The binder covers a long stretch of β-strand surface on the Escherichia coli protein FimG homolog, where exposed backbone runs alongside a mix of hydrophobic and charged side chains.

Target sequence: MSLTDCPAETSAVTAIVTGSTDNTGYYKNEGTAENIQIELRDDQDATLKNGDSKTVIVDEITRNAQFPLKARAITVNGNASQGTIEALINVIYTWQ

Starting minibinder, 63 residues: DPDDPNNVNDEYEFNGGVPVAKLAKKKKGKKRRYRLILTRTVERDKDGKLKKVDAKVTVEDID

Backbone model:
């Protein structure tokens, strides 16, 4: 995810990821497939669970930053059904 | 198996139409909120075989 027009006095932006979770602690699938969860990771394969944060550096010349996100469908308990996958994840960008 | 939700060809990378967030708006305060909508849809032919898998990310400004 690319961040543009970062505030002029800011050198870093913190992203906080939130969303609905199920009892596995991963993000809930709002689609029709059962026993599916959504896992978010950063570019270093560290899992970003609900409420986790990551701070990224703002390029002083472009005023841009990158928030690298990867997502995958997983099934913690197995027995995933066929169906659609839909996940709604809120990202809150903060700065000082 | 391409029909298996566990085997979605690995990860939803934010490719094809990289989501962009503009942070500096006229709005006061030091935060912005966005929603990522991750979807996977499957198209099947007349025989029920997998024809196409479409995985995408959409960004909404919810602030």
């Amino acid at each position: 995810m690319s961040l543009t027009d970062c505030p002029a006095e800011t050198s870093a932006v913190t992203a906080i990821v939130t969303g609905s979770t199920d009892n596995t602690g991963y993000y809930k699938n709002e689609g029709t497939a059962e026993n599916i969860q959504i896992e978010l990771r950063d570019d270093q394969d560290a899992t970003l669970k609900n409420g986790d944060s990551k701070t990224v550096i703002v390029d002083e010349i472009t005023r841009n930053a990158q928030f690298p996100l990867k997502a995958r469908a997983i099934t913690v308990n197995g027995n995933a059904s066929q169906g659609t996958i839909e996940a709604l994840i809120n990202v809150i960008y903060t700065w000082q | 198996d391409p029909d298996d939700p566990n085997n979605v060809n690995d990860e939803y990378e934010f490719n094809g139409g990289v989501p962009v967030a503009k942070l500096a708006k006229k709005k006061k305060g030091k935060k912005r909120r966005y929603r990522l909508i991750l979807t996977r849809t499957v198209e099947r032919d007349k025989d029920g075989k997998l024809k196409k898998v479409d995985a995408k990310v959409t960004v909404e400004d919810i602030d």

All structures and binding outcomes here are computed from modelled interfaces, not measured. Each step is compared with the incumbent, the best design so far.

Step 1 makes Pro19Asn and Arg35Leu. Binder Pro19 shares a backbone hydrogen bond with target Ser2, while Arg35, on the binder's second strand, lies against target Leu88 and hydrogen-bonds to Asn90. If these changes are introduced, binding is predicted to weaken. The variant has no reliable modelled placement, so contacts cannot explain why. The start remains the incumbent.

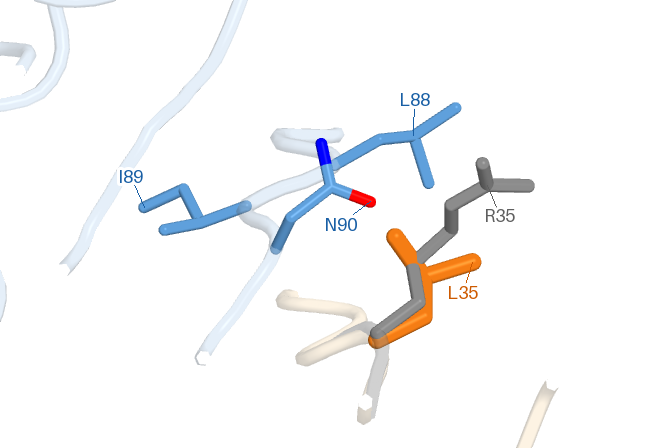
Arg35Leu near target Leu88 and Asn90, with the old side chain gray, the new one orange and target residues blue. Only one of the repeated predictions is pictured each time, with dashes for its possible hydrogen bonds; the text follows the consensus of the predictions, so the two can differ.

Step 2 makes Asn7Ala and Arg40Glu. Binder loop residue Asn7 has no lasting contact, and second-strand Arg40 meets target Ile85 through backbone pairing and packing. Predicted binding is improved, and both changes carry forward. Glu40 keeps the same contacts, Ala7 grazes target Thr75, and binder Val42 gains a backbone bond to target Gly83. Longer strand pairing may help, though neither change can be credited alone.

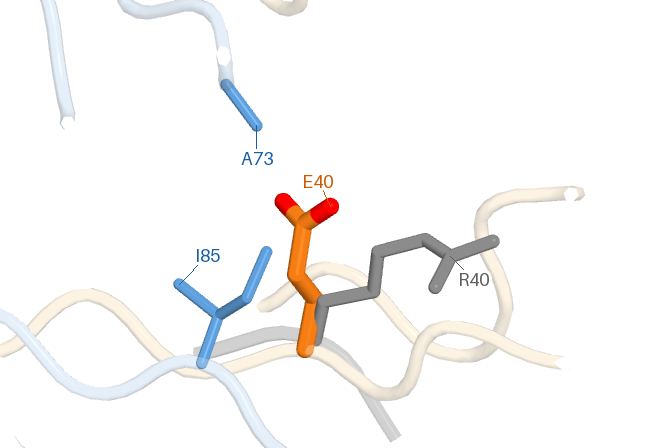
Arg40Glu beside target Ala73 and Ile85.

Step 3 evaluates Ala21Gly and Ala24Leu in the binder's helix. Ala21 bonds to target Ser2 and Thr4 and touches Tyr93; Ala24 contacts target Asp5 and Pro7. The result is predicted to bind about as tightly as the incumbent, which stays. Gly21 keeps only a backbone bond to target Thr4, while Leu24 rests on target Pro7 and Trp95, perhaps offsetting the loss.

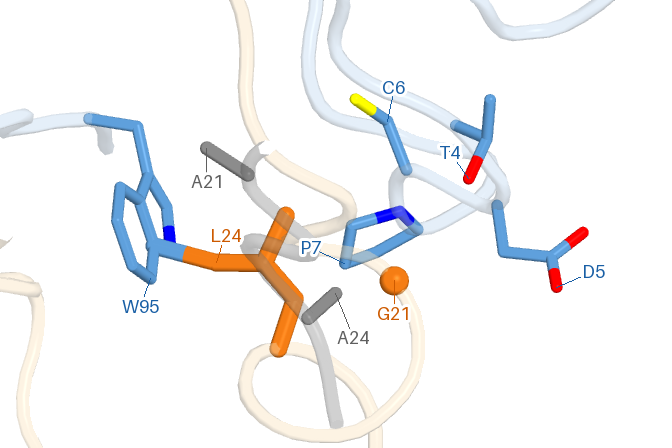
Ala21Gly and Ala24Leu near target Thr4, Pro7 and Trp95, with the old binder overlaid on the new pose.

Step 4 brings Gly16Leu on the binder's first strand and Lys52Ile on its third. Neither old residue has a steady target contact. Predicted affinity: greatly improved, making this the incumbent. Leu16 pairs with the backbone of target Phe67 and packs against Leu69, while Ile52 only brushes target Ala73 and Ile85. Binder Asn6, Val8 and Asn15 also gain hydrogen bonds. Replacing flexible glycine plausibly steadies the strand and buries hydrophobic surface, although the two changes are not separated.

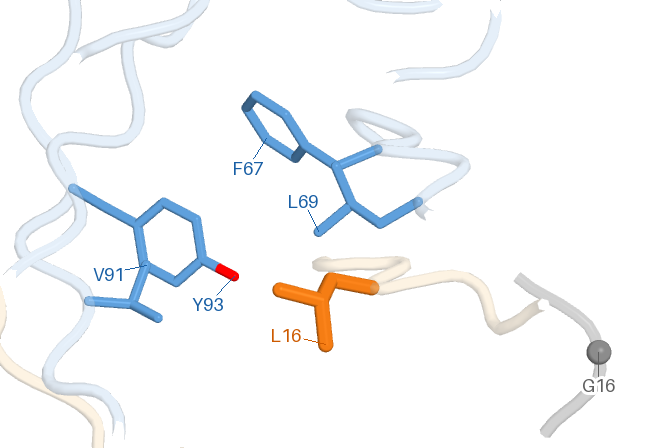
Gly16Leu near target Phe67 and Leu69, with the old binder overlaid on the new pose.

Step 5 makes Glu11Lys and Phe14Tyr on the first strand. Glu11 lies against target Lys70 and Arg72, near Asp45, and Phe14 against target Leu40, Leu69 and Ala71. With these changes, the binder is expected to grip worse. Lys11 loses steady contact and Tyr14 hardly reaches target Leu69. Lysine may be repelled by its positive neighbours, and a hydroxyl may suit the hydrophobic patch poorly.

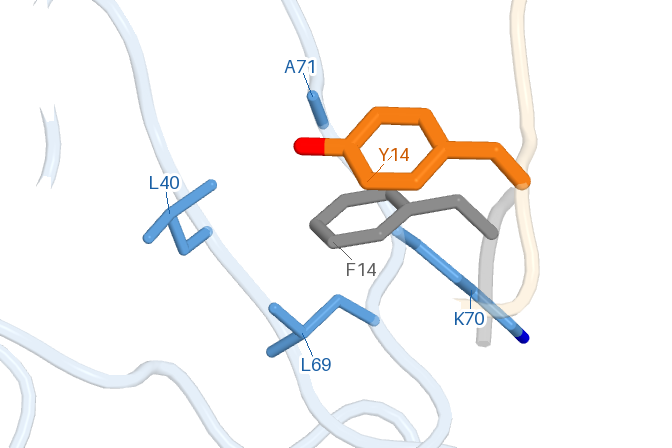
Phe14Tyr among target Leu40, Leu69 and Ala71.

Step 6 makes Leu36Pro and Glu40Ile, where the old residues pair with and pack against target Ile89 and Ile85, respectively. If both go in, modelled binding weakens. The new residues keep those contacts, so the local picture explains little. Proline lacks an amide hydrogen and generally strains a strand, which may be the cost.

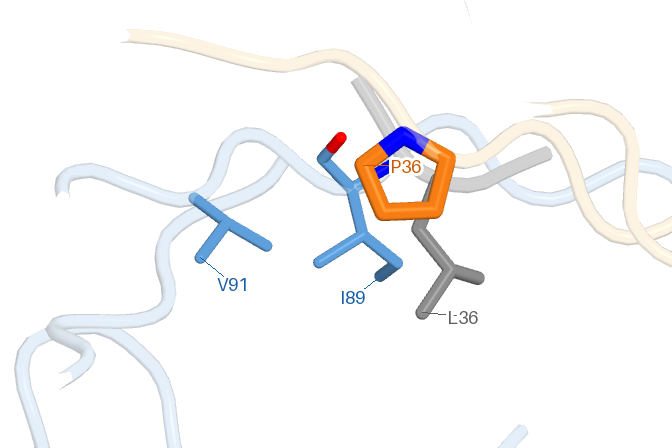
Leu36Pro beside target Ile89 and Val91.

Step 7 makes Asn9Asp and Ile62Leu. First-strand Asn9 hydrogen-bonds to target Arg72, and loop residue Ile62 grazes target Asn90. Computed binding under this pair is improved, and it becomes the incumbent. Asp9 forms a salt bridge with that arginine, binder Glu11 gains one with target Arg41, and Leu62 remains peripheral. Charge pairing seems the likelier contributor, though it is not tested alone.

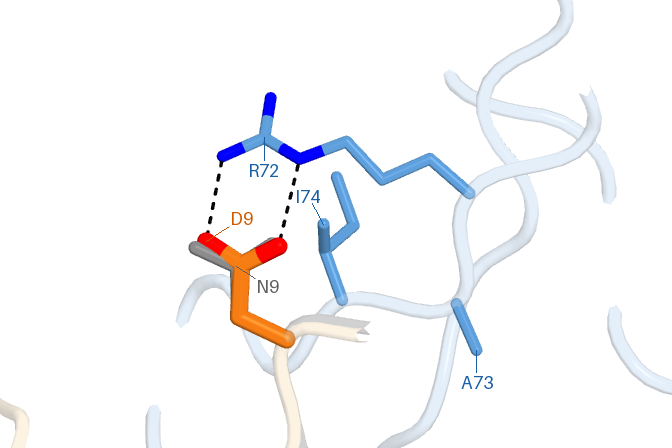
Asn9Asp beside target Arg72.

Step 8 evaluates Lys30Met and Ile52Tyr. Binder loop residue Lys30 contacts target Trp95 and Gln96, while Ile52 skims target Ala73 and Ile85. The result is a predicted looser binder than the incumbent. Met30 keeps the tryptophan but loses the glutamine, and Tyr52 settles on target Ala73. Lysine may better suit the polar end of the target chain, or tyrosine may be too bulky.

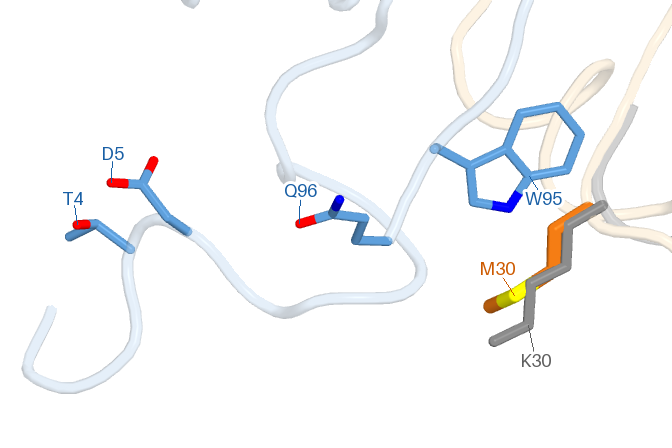
Lys30Met near target Trp95 and Gln96.

Step 9 brings Val8Tyr and Leu16Gln. Binder loop residue Val8 touches target Ala73 and bonds through its backbone to Thr75; Leu16 pairs with target Phe67 and now rests on Val91 and Tyr93. Predicted affinity: much worse. Tyr8 keeps only the alanine contact, and Gln16 disengages. A polar amide probably fits that hydrophobic site badly, while the large ring may displace the loop.

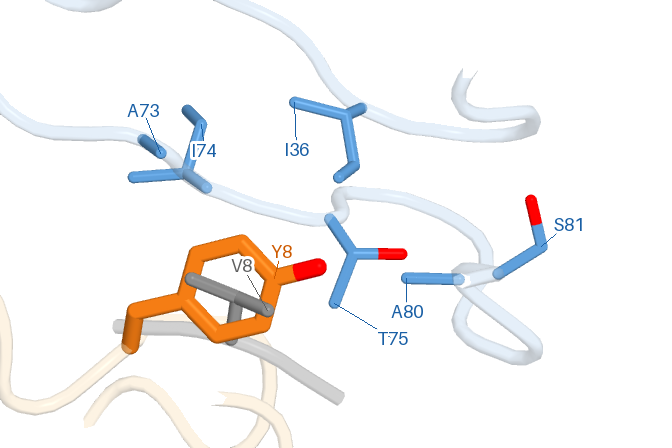
Val8Tyr near target Ala73, Thr75 and Ala80.

Step 10 makes Arg32Lys and Leu38Tyr on the second strand. Arg32 pairs with target Tyr93 and leans on Trp95, while Leu38 pairs with and touches target Ala87. With these changes, the modelled grip is worse. Lys32 keeps its contacts and Tyr38 adds target Ile38, Ala71 and Ile85, but binder Glu11 and Tyr12 lose some packing. The tyrosine may crowd the first strand, so extra contacts need not mean a better fit.

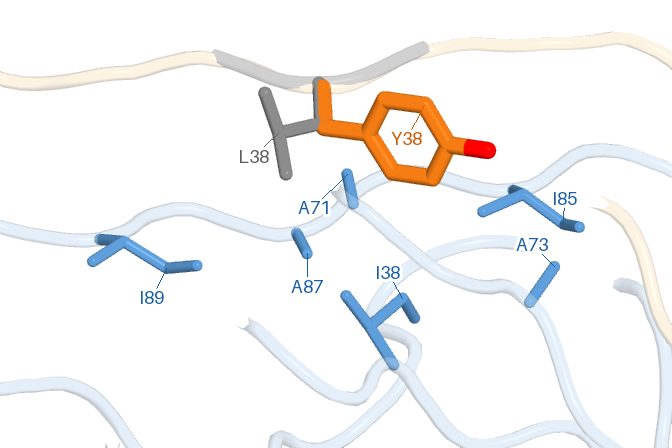
Leu38Tyr among target Ile38, Ala71, Ile85 and Ala87.

Step 11 makes Tyr12Val and Leu23Asp. Binder Tyr12 pairs with and covers target Ala71, and helical Leu23 sits on target Tyr93 and Trp95. If these are introduced, binding is expected to weaken. Val12 retains only the backbone bond, and Asp23 makes no stable contact. Lost packing at both sites is a likely reason, and a carboxylate is costly to bury against aromatic rings.

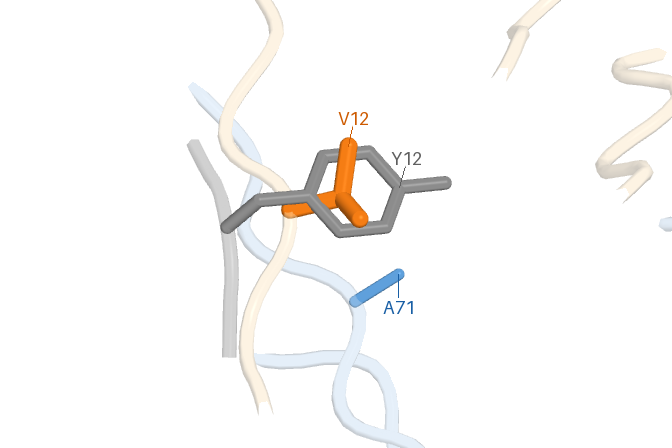
Tyr12Val beside target Ala71.

Step 12 makes Glu11Asp and Glu13Arg. Both glutamates lie against target Lys70, and Glu11 also touches target Arg72 and bridges to Arg41. Predicted binding is impaired. Asp11 keeps the salt bridge, but Arg13 puts positive charge beside target Lys70, and binder Asn6 and Val8 lose backbone bonds. Repulsion is plausible, though the shorter acid could also shift the strand.

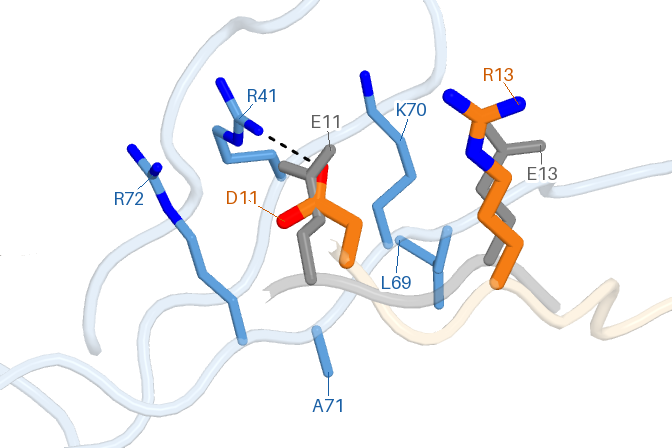
Glu11Asp and Glu13Arg near target Arg41, Lys70 and Arg72.

Step 13 evaluates Asp9Asn and Leu36Asn. Asp9 bridges to target Arg72, and Leu36 nestles against target Ile89 and Val91. The variant is modelled as a looser binder than the incumbent. Asn9 makes just a hydrogen bond, and Asn36 keeps its backbone pairing without the packing. Both the lost charge and the lost hydrophobic cover could matter.

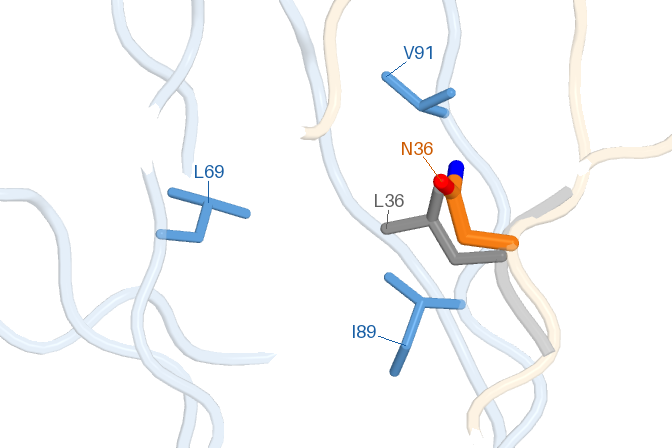
Leu36Asn near target Leu69, Ile89 and Val91.

Step 14 combines Asp9Asn with Glu13Lys, replacing the acids that meet target Arg72 and Lys70. Computed affinity: worsened. Asn9 again trades the salt bridge for a hydrogen bond, Lys13 still touches target Lys70, and binder Glu11 loses its bridge to target Arg41. This suggests that the basic patch prefers an acidic partner strand.

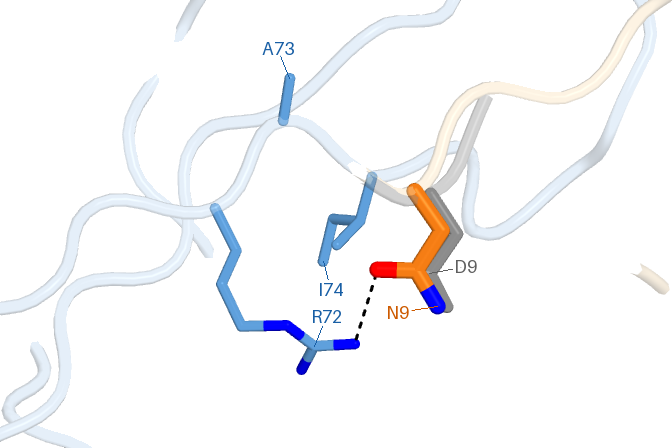
Asp9Asn beside target Arg72.

Step 15 makes Val8Ala and Leu62Val. Val8 engages target Ala73 and Thr75, while Leu62 only skims target Asn90. With these changes, the binder is predicted to grip far worse. Ala8 still touches target Ala73 but loses the bonds to Thr75, Val62 has no steady contact, and binder Arg35 loses its bond to target Asn90. Since tyrosine at position 8 also loses the threonine bonds, branched valine may hold the backbone in a shape that allows them.

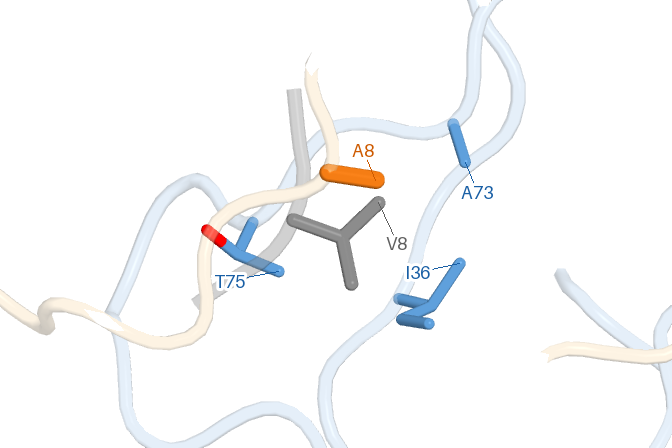
Val8Ala near target Ile36, Ala73 and Thr75.

Step 16 makes Val20His and Leu50Val. Helical Val20 touches target Ala8 and Val58 and pairs with Arg63; third-strand Leu50 spans target Ala80, Ser81 and Gln82. If both are introduced, predicted binding weakens sharply. His20 keeps the backbone bond but exchanges packing on target Ala8 for Arg63, and Val50 reaches only target Ala80. Binder Asn6 and Val8 also lose backbone bonds. A size mismatch at either site could be responsible.

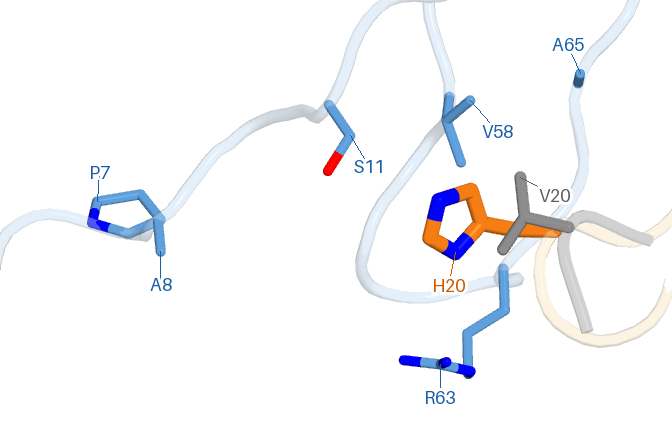
Val20His among target Ala8, Val58 and Arg63.

The best design overall is the incumbent from step 7, carrying Asn7Ala, Asn9Asp, Gly16Leu, Arg40Glu, Lys52Ile and Ile62Leu. It is predicted to bind far better than the start, with a confidently modelled interface.

Final sequence: DPDDPNAVDDEYEFNLGVPVAKLAKKKKGKKRRYRLILTETVERDKDGKLKIVDAKVTVEDLD

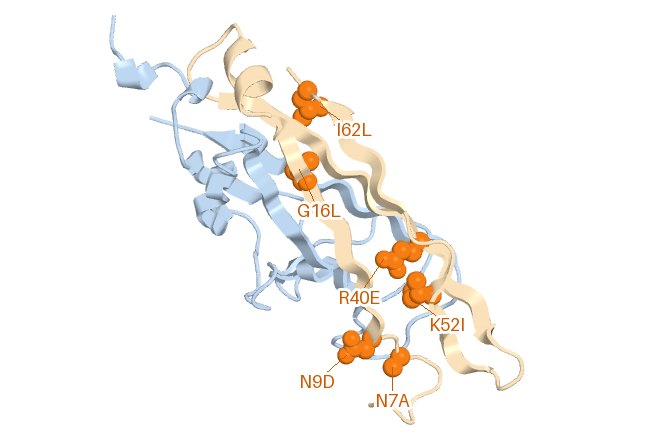
The final complex, with the target pale blue, the binder pale orange and side chains that differ from the start as orange spheres.

The predictions favor a binder that pairs two strands with the target, one along target Ala65 to Ala73 and the other along Gly83 to Trp95. Because the changes come in pairs, individual preferences are inferences. On the binder, they point to hydrophobic residues at Phe14, Leu16, Leu23 and Leu36, an aromatic at Tyr12, and acids at positions 9, 11 and 13 facing target Arg72, Arg41 and Lys70. Side-chain size appears to matter at binder Val8, Val20, Leu38 and Leu50. The predictions disfavor positive charge opposite the basic patch, polar groups at the hydrophobic sites, proline within the second strand, and changes that pull the binder's Asn6 to Val8 loop away from its backbone bonds.